A tryptophan flanked by acidic residues sits on a strand of the target, an SH3 domain-containing protein from Alphaproteobacteria. The starting binder, an antibody Fv, meets this strand and the surrounding loops with both VH and VL. All structures and outcomes here come from computed predictions, not from measurements.

Target: MRYRVIEGWTATYPTAIAVRRGDPVTLDGRRDDWEGHLWVWAQARDGCEGWIPDDCVADGQATRDFDAMELTCGAGAILEGIEQTHGWVLCRASDGRSGWVPSNTLVALSD

Starting design: VH: QVQLQESGPGLVKPSQTLSLTCSFSGFSLTYFLIKLGWIRQPSGKGLEWLAHIGATGYTRYNPSLKSRLTISKDTSKNQVSLKITSVTAADTAVYFCARAISMRSAFDSWGQGTLVTVSS VL: DIQMTQSTSSLSASVGDRVTITCRASQSVYSQLNWYQQKPGKAVKLLIYWADKLQSGVPSRFSGSGSGTDYTLTISSLQQEDFATYFCQQSHDYPRTFGQGTKLEIK

Computed backbone of the complex, before any changes:
Amino acid sequence: MRYRVIEGWTATYPTAIAVRRGDPVTLDGRRDDWEGHLWVWAQARDGCEGWIPDDCVADGQATRDFDAMELTCGAGAILEGIEQTHGWVLCRASDGRSGWVPSNTLVALSD
Amino acid sequence: QVQLQESGPGLVKPSQTLSLTCSFSGFSLTYFLIKLGWIRQPSGKGLEWLAHIGATGYTRYNPSLKSRLTISKDTSKNQVSLKITSVTAADTAVYFCARAISMRSAFDSWGQGTLVTVSS
Amino acid sequence: DIQMTQSTSSLSASVGDRVTITCRASQSVYSQLNWYQQKPGKAVKLLIYWADKLQSGVPSRFSGSGSGTDYTLTISSLQQEDFATYFCQQSHDYPRTFGQGTKLEIK
Repeated sequence: MRYRVIEGWTATYPTAIAVRRGDPVTLDGRRDDWEGHLWVWAQARDGCEGWIPDDCVADGQATRDFDAMELTCGAGAILEGIEQTHGWVLCRASDGRSGWVPSNTLVALSD
Repeated sequence: QVQLQESGPGLVKPSQTLSLTCSFSGFSLTYFLIKLGWIRQPSGKGLEWLAHIGATGYTRYNPSLKSRLTISKDTSKNQVSLKITSVTAADTAVYFCARAISMRSAFDSWGQGTLVTVSS
Repeated sequence: DIQMTQSTSSLSASVGDRVTITCRASQSVYSQLNWYQQKPGKAVKLLIYWADKLQSGVPSRFSGSGSGTDYTLTISSLQQEDFATYFCQQSHDYPRTFGQGTKLEIK
């Protein structure tokens, strides 16, 4: 699925937490409910911290692979959508960069 | 530049419905990480969060007033509205509109407030 | 609901003083704790978010600290424009709740 960016997005953090299924994940109790989706603040084994979907962790371990890297993009850009979760779309830009973009900043291109 | 401006009736009689409007500029409520909320302050008292509405239209209400509150938005007019039904003297307060950014979980921009008095 | 308590309702200090204002939550808020400044006739201003993060445009004499249930706002060298009421607010859970406020009076 291809998308057009209708409102630009700037990555929230300069670095991103990444986890693989089964990795130990530490939660410190911080949480936020965003548009009906629950996010938890997590620390990975390597010490990186960030917001992850609440279902990415169970019993102190990652339940699946998740990389929180966001994609900075301008209005009018054309992106390839790879995956959707929790109100975000994992996208690839024409320059090869990849990252998450909020779904409400995008409109699907139908052809 | 972010700006928020409350408007309201000034005076409302008991048992009527209080209607408030927040007009804003300098940002778009379609931006995913933004919520607009209402906070009130009775004279000489603390702040009480009432409700908020987000970019997708998702709403939350203070459960202590939930049955009396309705928050809505009109993105084409850059407005968010709050209604409070069945008002009493306890609803007399300054009403603030405020913007929250979810990743900080804080109200980073506020209007100057509008006084509403409930009196017969 | 998480209750926020500011045990001091008002305090007086002189320009140049170091001032601390305390806030206690009825349960842990995990540093999801914000501080605001309110002056009569003016919009409320965010000072500190996440317990210790300084909001853009706020003077560096303001700082926050604390964890768990106990948090403080510190003004390192009080200025005349700092006469105001200060509120804490938790953003860990709904409803969002505020402390009662601490009025800072400058002699």

Residues are numbered sequentially along each chain, not by an antibody scheme.

## VH Gly57Tyr

Gly57 in CDR-H2 only grazes target Glu35. Suppose someone swaps in tyrosine: is that an upgrade for predicted binding?

Prediction: No, more of a wash, and glycine stays. Tyrosine also just brushes Glu35, so its ring probably adds little, despite some new packing elsewhere.

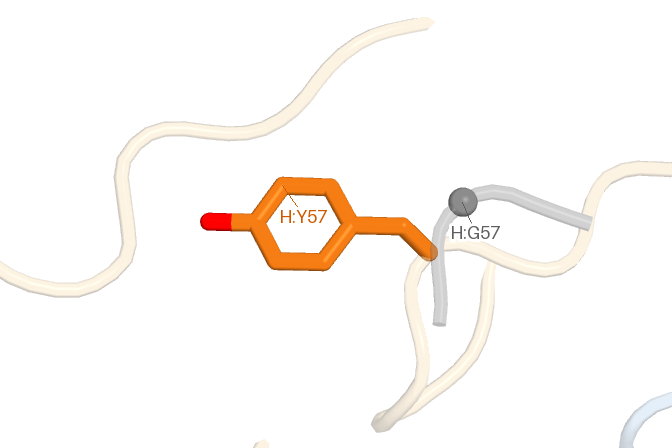
VH Gly57Tyr, with the old side chain gray and the new one orange; target residues, blue in the close-ups, are too distant to appear here. Only one of the repeated predictions is pictured each time, with dashes for its possible hydrogen bonds; the discussion ignores those that don't recur across predictions.

## VL Gln32Leu

Gln32 in CDR-L1 rests against target Arg30 and hydrogen-bonds to the Arg31 backbone. Is the leucine variant modelled as a stronger or weaker binder than the best design so far?

Prediction: Weaker. Leucine keeps the Arg30 contact, but its nonpolar side chain cannot make the hydrogen bond, which is the likely cost.

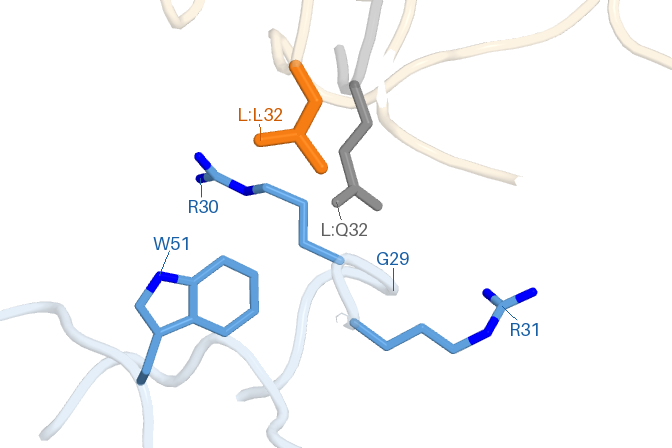
VL Gln32Leu beside target Arg30 and Arg31.

## VH Tyr31Asn

Tyr31 in CDR-H1 lies against target Glu7 and Trp9. After Tyr31Asn, does predicted binding go down?

Prediction: No, it goes up instead, and Asn31 is carried forward. Asparagine touches only Trp9. A smaller neutral residue may fit more comfortably here, but the contacts alone do not explain the gain.

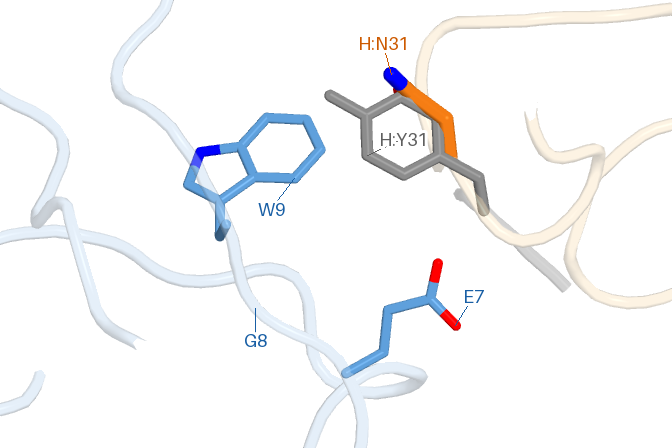
VH Tyr31Asn near target Glu7, Gly8 and Trp9.

## VH Phe32Tyr

Phe32 in CDR-H1 sits among target Glu35, Gly87, Trp88 and Pro102. Would Phe32Tyr be expected to mature affinity?

Prediction: Yes, computed affinity improves, and Tyr32 is kept. It contacts target Trp9, Trp34, Glu35, Trp88 and Pro102, and hydrogen-bonds to the backbones of Trp34 and His86. The added hydroxyl probably anchors a ring already suited to these aromatic surroundings.

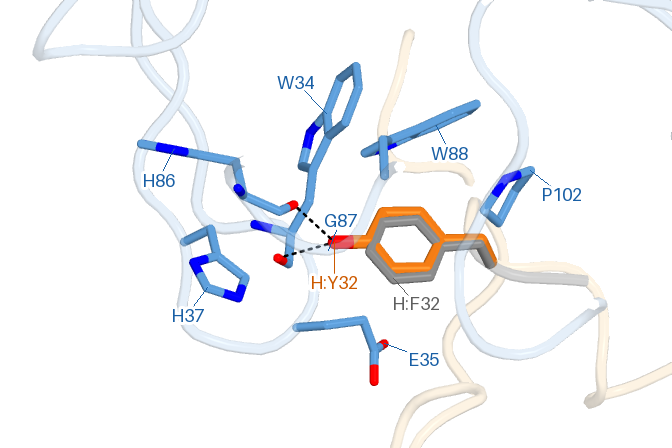
VH Phe32Tyr among target Trp34, Glu35, His86, Trp88 and Pro102.

## VH Thr56Ser

Thr56 in CDR-H2 hydrogen-bonds to target Glu35 through its backbone and side chain, and nestles against Glu35 and Asn104. Can the serine variant out-bind the best design so far, as modelled?

Prediction: No, it falls short. Serine preserves the hydrogen bonds but loses the packing, suggesting that threonine's methyl group matters.

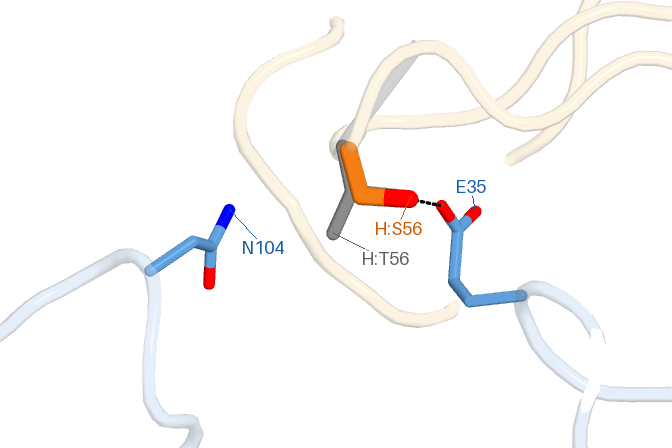
VH Thr56Ser with target Glu35 and Asn104.

## VL Gln32Phe

Gln32 still touches target Arg30 and bonds to the Arg31 backbone. Suppose phenylalanine takes its place: is that an upgrade for predicted binding?

Prediction: No, a large downgrade. The complex cannot be modelled reliably, so the new contacts are unknown. Like leucine, phenylalanine lacks the bonding amide, and its bulk may also crowd the site.

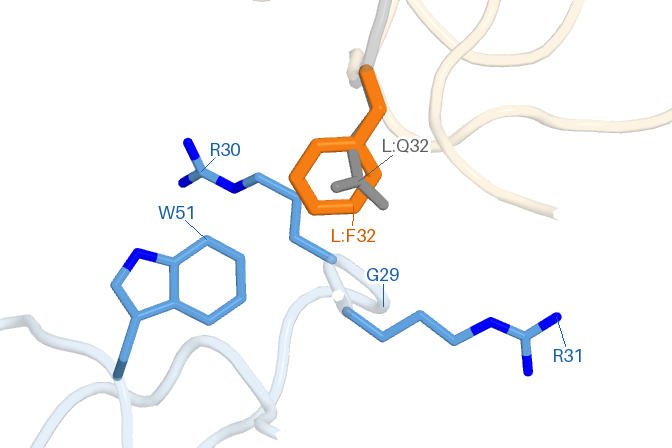
VL Gln32Phe, overlaid on the earlier design's pose, near target Arg30 and Arg31.

## VH Leu33His

Leu33 in CDR-H1 contacts target Trp9, Thr12 and Trp34. Is the histidine variant expected to bind more strongly or more weakly than the best design so far?

Prediction: More weakly. Histidine touches target Trp9, Thr12 and Trp88 and hydrogen-bonds to Thr12 and Glu70, but leaves Trp34. The new bonds may not repay that loss and the cost of burying a polar ring.

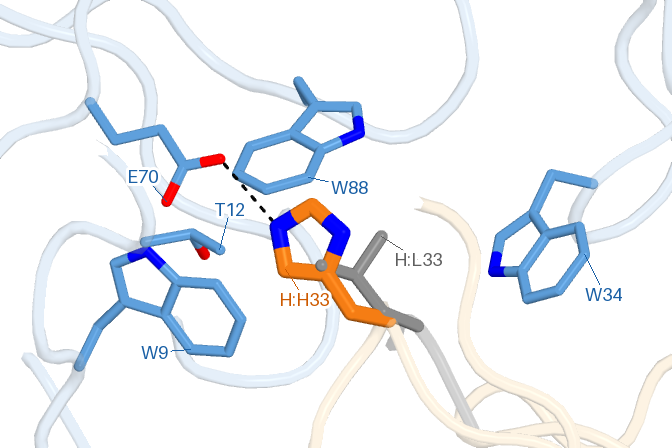
VH Leu33His among target Trp9, Thr12, Trp34, Glu70 and Trp88.

## VH Met103Asn

Met103 in CDR-H3 leans on target Thr12 and Tyr13. After Met103Asn, does computed binding go down?

Prediction: No, it stays level, and methionine remains. Asparagine hydrogen-bonds to target Tyr13, touches Trp34 and bonds through its own backbone to Trp51. These contacts seem to offset the lost methionine packing.

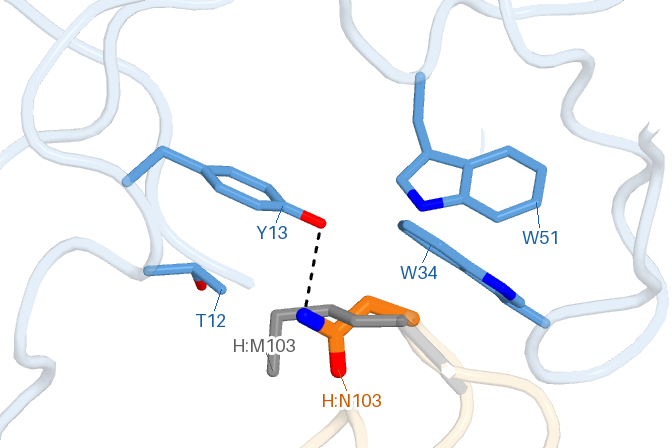
VH Met103Asn with target Thr12, Tyr13, Trp34 and Trp51.

## VH Leu33Tyr

Leu33 still lies against target Trp9, Thr12 and Trp34. Would Leu33Tyr count as a substitution that matures predicted affinity?

Prediction: Yes, it does, and Tyr33 joins the best design so far. Tyrosine keeps leucine's partners, adds target Trp88 and Glu70, and hydrogen-bonds to Glu70. Unlike histidine, it reaches these without giving up Trp34, which may explain the difference.

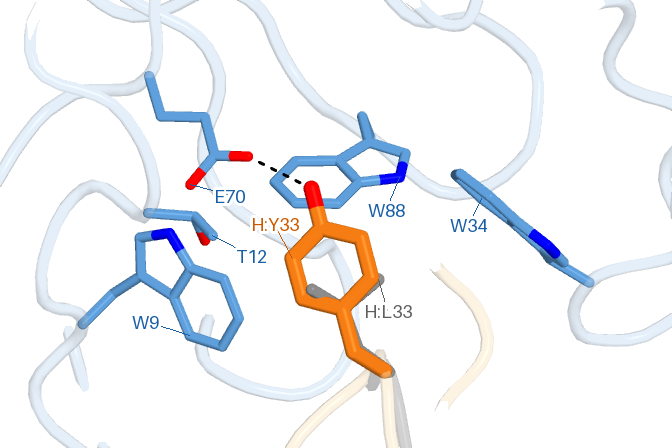
VH Leu33Tyr among target Trp9, Thr12, Trp34, Glu70 and Trp88.

## VH Ile101Leu

Ile101 in CDR-H3 makes no lasting contact with the target. Can the leucine variant be expected to out-bind the best design so far?

Prediction: No, it ties, and isoleucine stays. Leucine does not engage the target either, so this conservative exchange probably matters little.

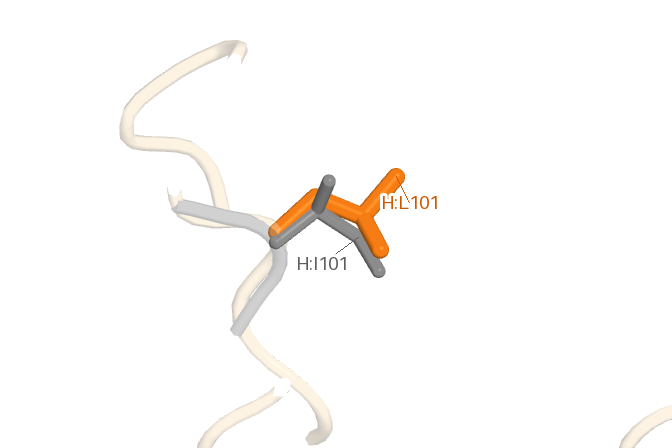
VH Ile101Leu, with no target residue near enough to draw.

## VH Ser102Trp

Ser102 in CDR-H3 touches target Trp34 and hydrogen-bonds to it through the serine backbone. Suppose tryptophan goes here: is that an upgrade for modelled binding?

Prediction: No, a wash, so serine remains. The ring meets target Trp34, Trp39 and Trp88, but the backbone bond disappears. VH Tyr33 also loses Trp34, and VH Ala55 loses its bond to target Glu35, so gains and losses plausibly cancel.

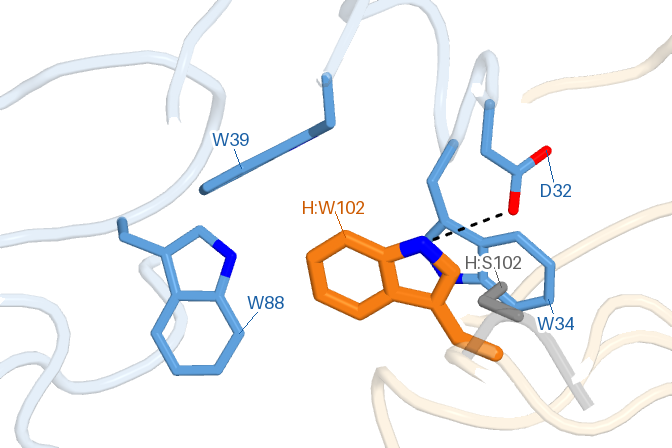
VH Ser102Trp near target Trp34, Trp39 and Trp88.

## VH Thr30Ser

Thr30 in CDR-H1 touches and hydrogen-bonds to target Glu7, while its backbone bonds to Asn104. Is the serine variant a stronger or weaker predicted binder?

Prediction: Neither, about on par, and threonine stays. Serine keeps the hydrogen bonds without the Glu7 packing, so the methyl group appears dispensable here.

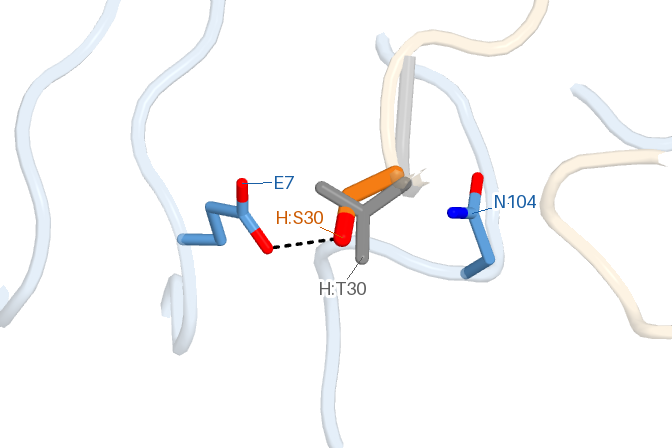
VH Thr30Ser with target Glu7 and Asn104.

## VH Asn31Asp

Asn31 rests on target Trp9. With aspartate in its place, does predicted binding go down?

Prediction: Yes, it goes down. Aspartate still touches Trp9, so that contact does not explain the drop. Its negative charge may be unwelcome near target Glu7.

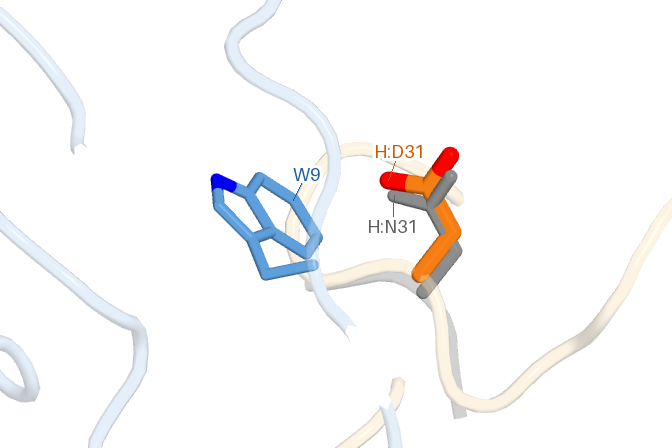
VH Asn31Asp beside target Trp9.

## VL Arg96Gln

Arg96 in CDR-L3 forms a salt bridge with target Asp32. Would Arg96Gln be expected to mature affinity?

Prediction: No, it erodes computed affinity. Glutamine finds no stable partner on the target, probably because it is too short and lacks the charge to pair with Asp32.

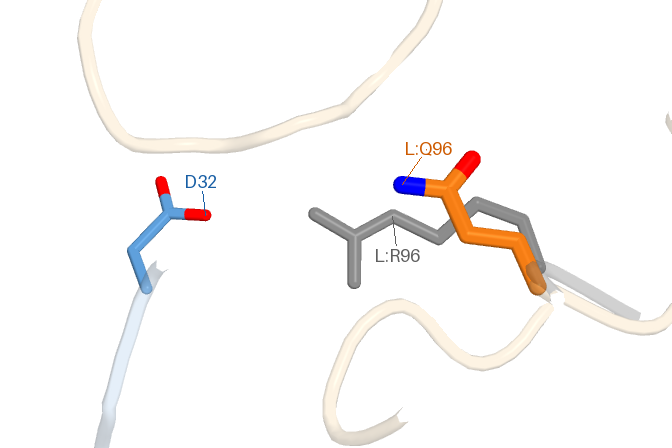
VL Arg96Gln near target Asp32.

## VH Ser105Tyr

Ser105 in CDR-H3 hydrogen-bonds to target Asp32. Can the tyrosine variant, as modelled, out-bind the best design so far?

Prediction: No, it falls short. Tyrosine only skims Asp32. Although contacts appear elsewhere, hydrogen bonds vanish between VH Lys35 and target Asp33, and between VL His92 and target Arg31. The large ring probably disturbs the fit along this strand.

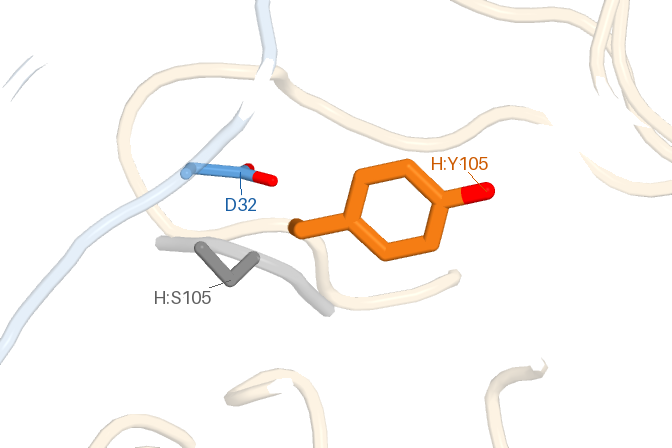
VH Ser105Tyr beside target Asp32.

## VH Ser102Phe

Ser102 still has its packing and backbone hydrogen bond with target Trp34. Suppose someone swaps in phenylalanine: is that an upgrade for predicted binding?

Prediction: No, more of a wash, and serine stays. Phenylalanine reaches target Trp34, Trp39 and Trp51 but gives up the same contacts as tryptophan does, apparently another even trade.

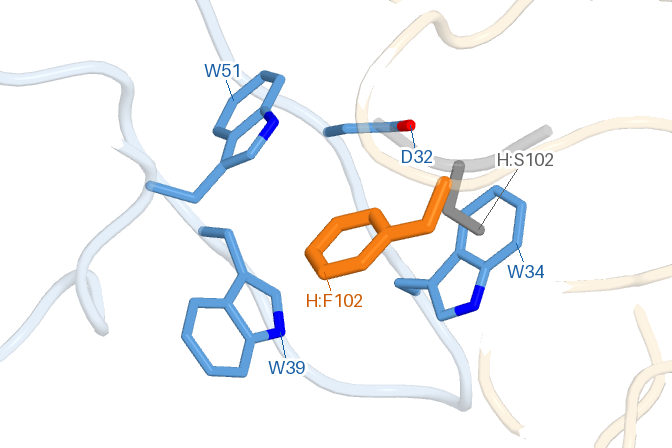
VH Ser102Phe near target Trp34, Trp39 and Trp51.

## VH Thr30Asp

Thr30 still lies against target Glu7 and hydrogen-bonds to Glu7 and Asn104. Is the aspartate variant a stronger or weaker predicted binder than the best design so far?

Prediction: Weaker. Aspartate touches Glu7 but loses the hydrogen bonds and brings like charges together. Both effects probably contribute, since serine avoids them and is tolerated.

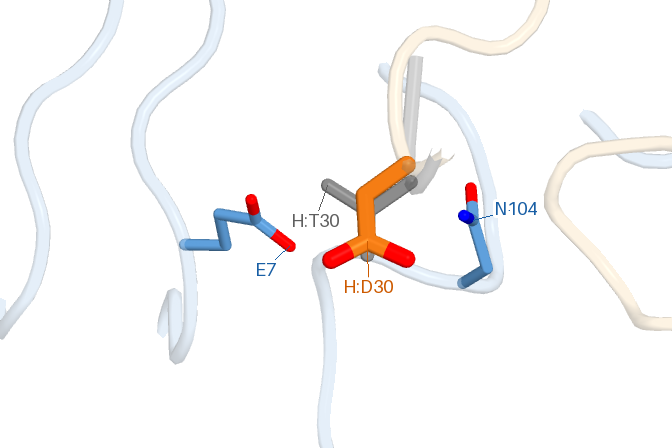
VH Thr30Asp with target Glu7 and Asn104.

## What does this target want from a binder?

The best design overall carries VH Tyr31Asn + Phe32Tyr + Leu33Tyr, all in CDR-H1. It is predicted to bind far better than the start, and its interface is modelled with confidence.

Final design: VH: QVQLQESGPGLVKPSQTLSLTCSFSGFSLTNYYIKLGWIRQPSGKGLEWLAHIGATGYTRYNPSLKSRLTISKDTSKNQVSLKITSVTAADTAVYFCARAISMRSAFDSWGQGTLVTVSS VL: DIQMTQSTSSLSASVGDRVTITCRASQSVYSQLNWYQQKPGKAVKLLIYWADKLQSGVPSRFSGSGSGTDYTLTISSLQQEDFATYFCQQSHDYPRTFGQGTKLEIK

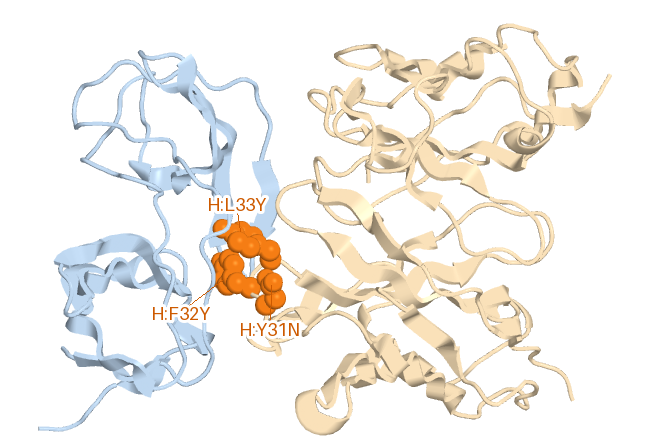
The whole final complex, with the target pale blue, the binder pale orange and side chains that differ from the start as orange spheres.

The predictions favor tyrosines at VH 32 and 33, where rings meet target Trp9, Trp34 and Trp88 while hydroxyls reach the target backbone or Glu70. Beside them, they favor small, neutral asparagine at VH 31 and threonine or serine at VH 30. At VH 56, threonine supplies both packing and hydrogen bonding to target Glu35.

Along the target's charged strand, they favor keeping the polar partners: VL Gln32 for the Arg31 backbone, and positive VL Arg96 and small VH Ser105 for Asp32. VH Lys35, VH Arg60 and VL Asp93 also form modelled salt bridges there, though no substitution tests them.

The substitutions tried at VH 57 and 101 to 103 make little predicted difference, even when they add contacts. The predictions argue against aspartate at VH 30 or 31, histidine at VH 33, serine at VH 56, a bulky ring at VH 105, hydrophobic replacements at VL 32 and removing the charge at VL 96.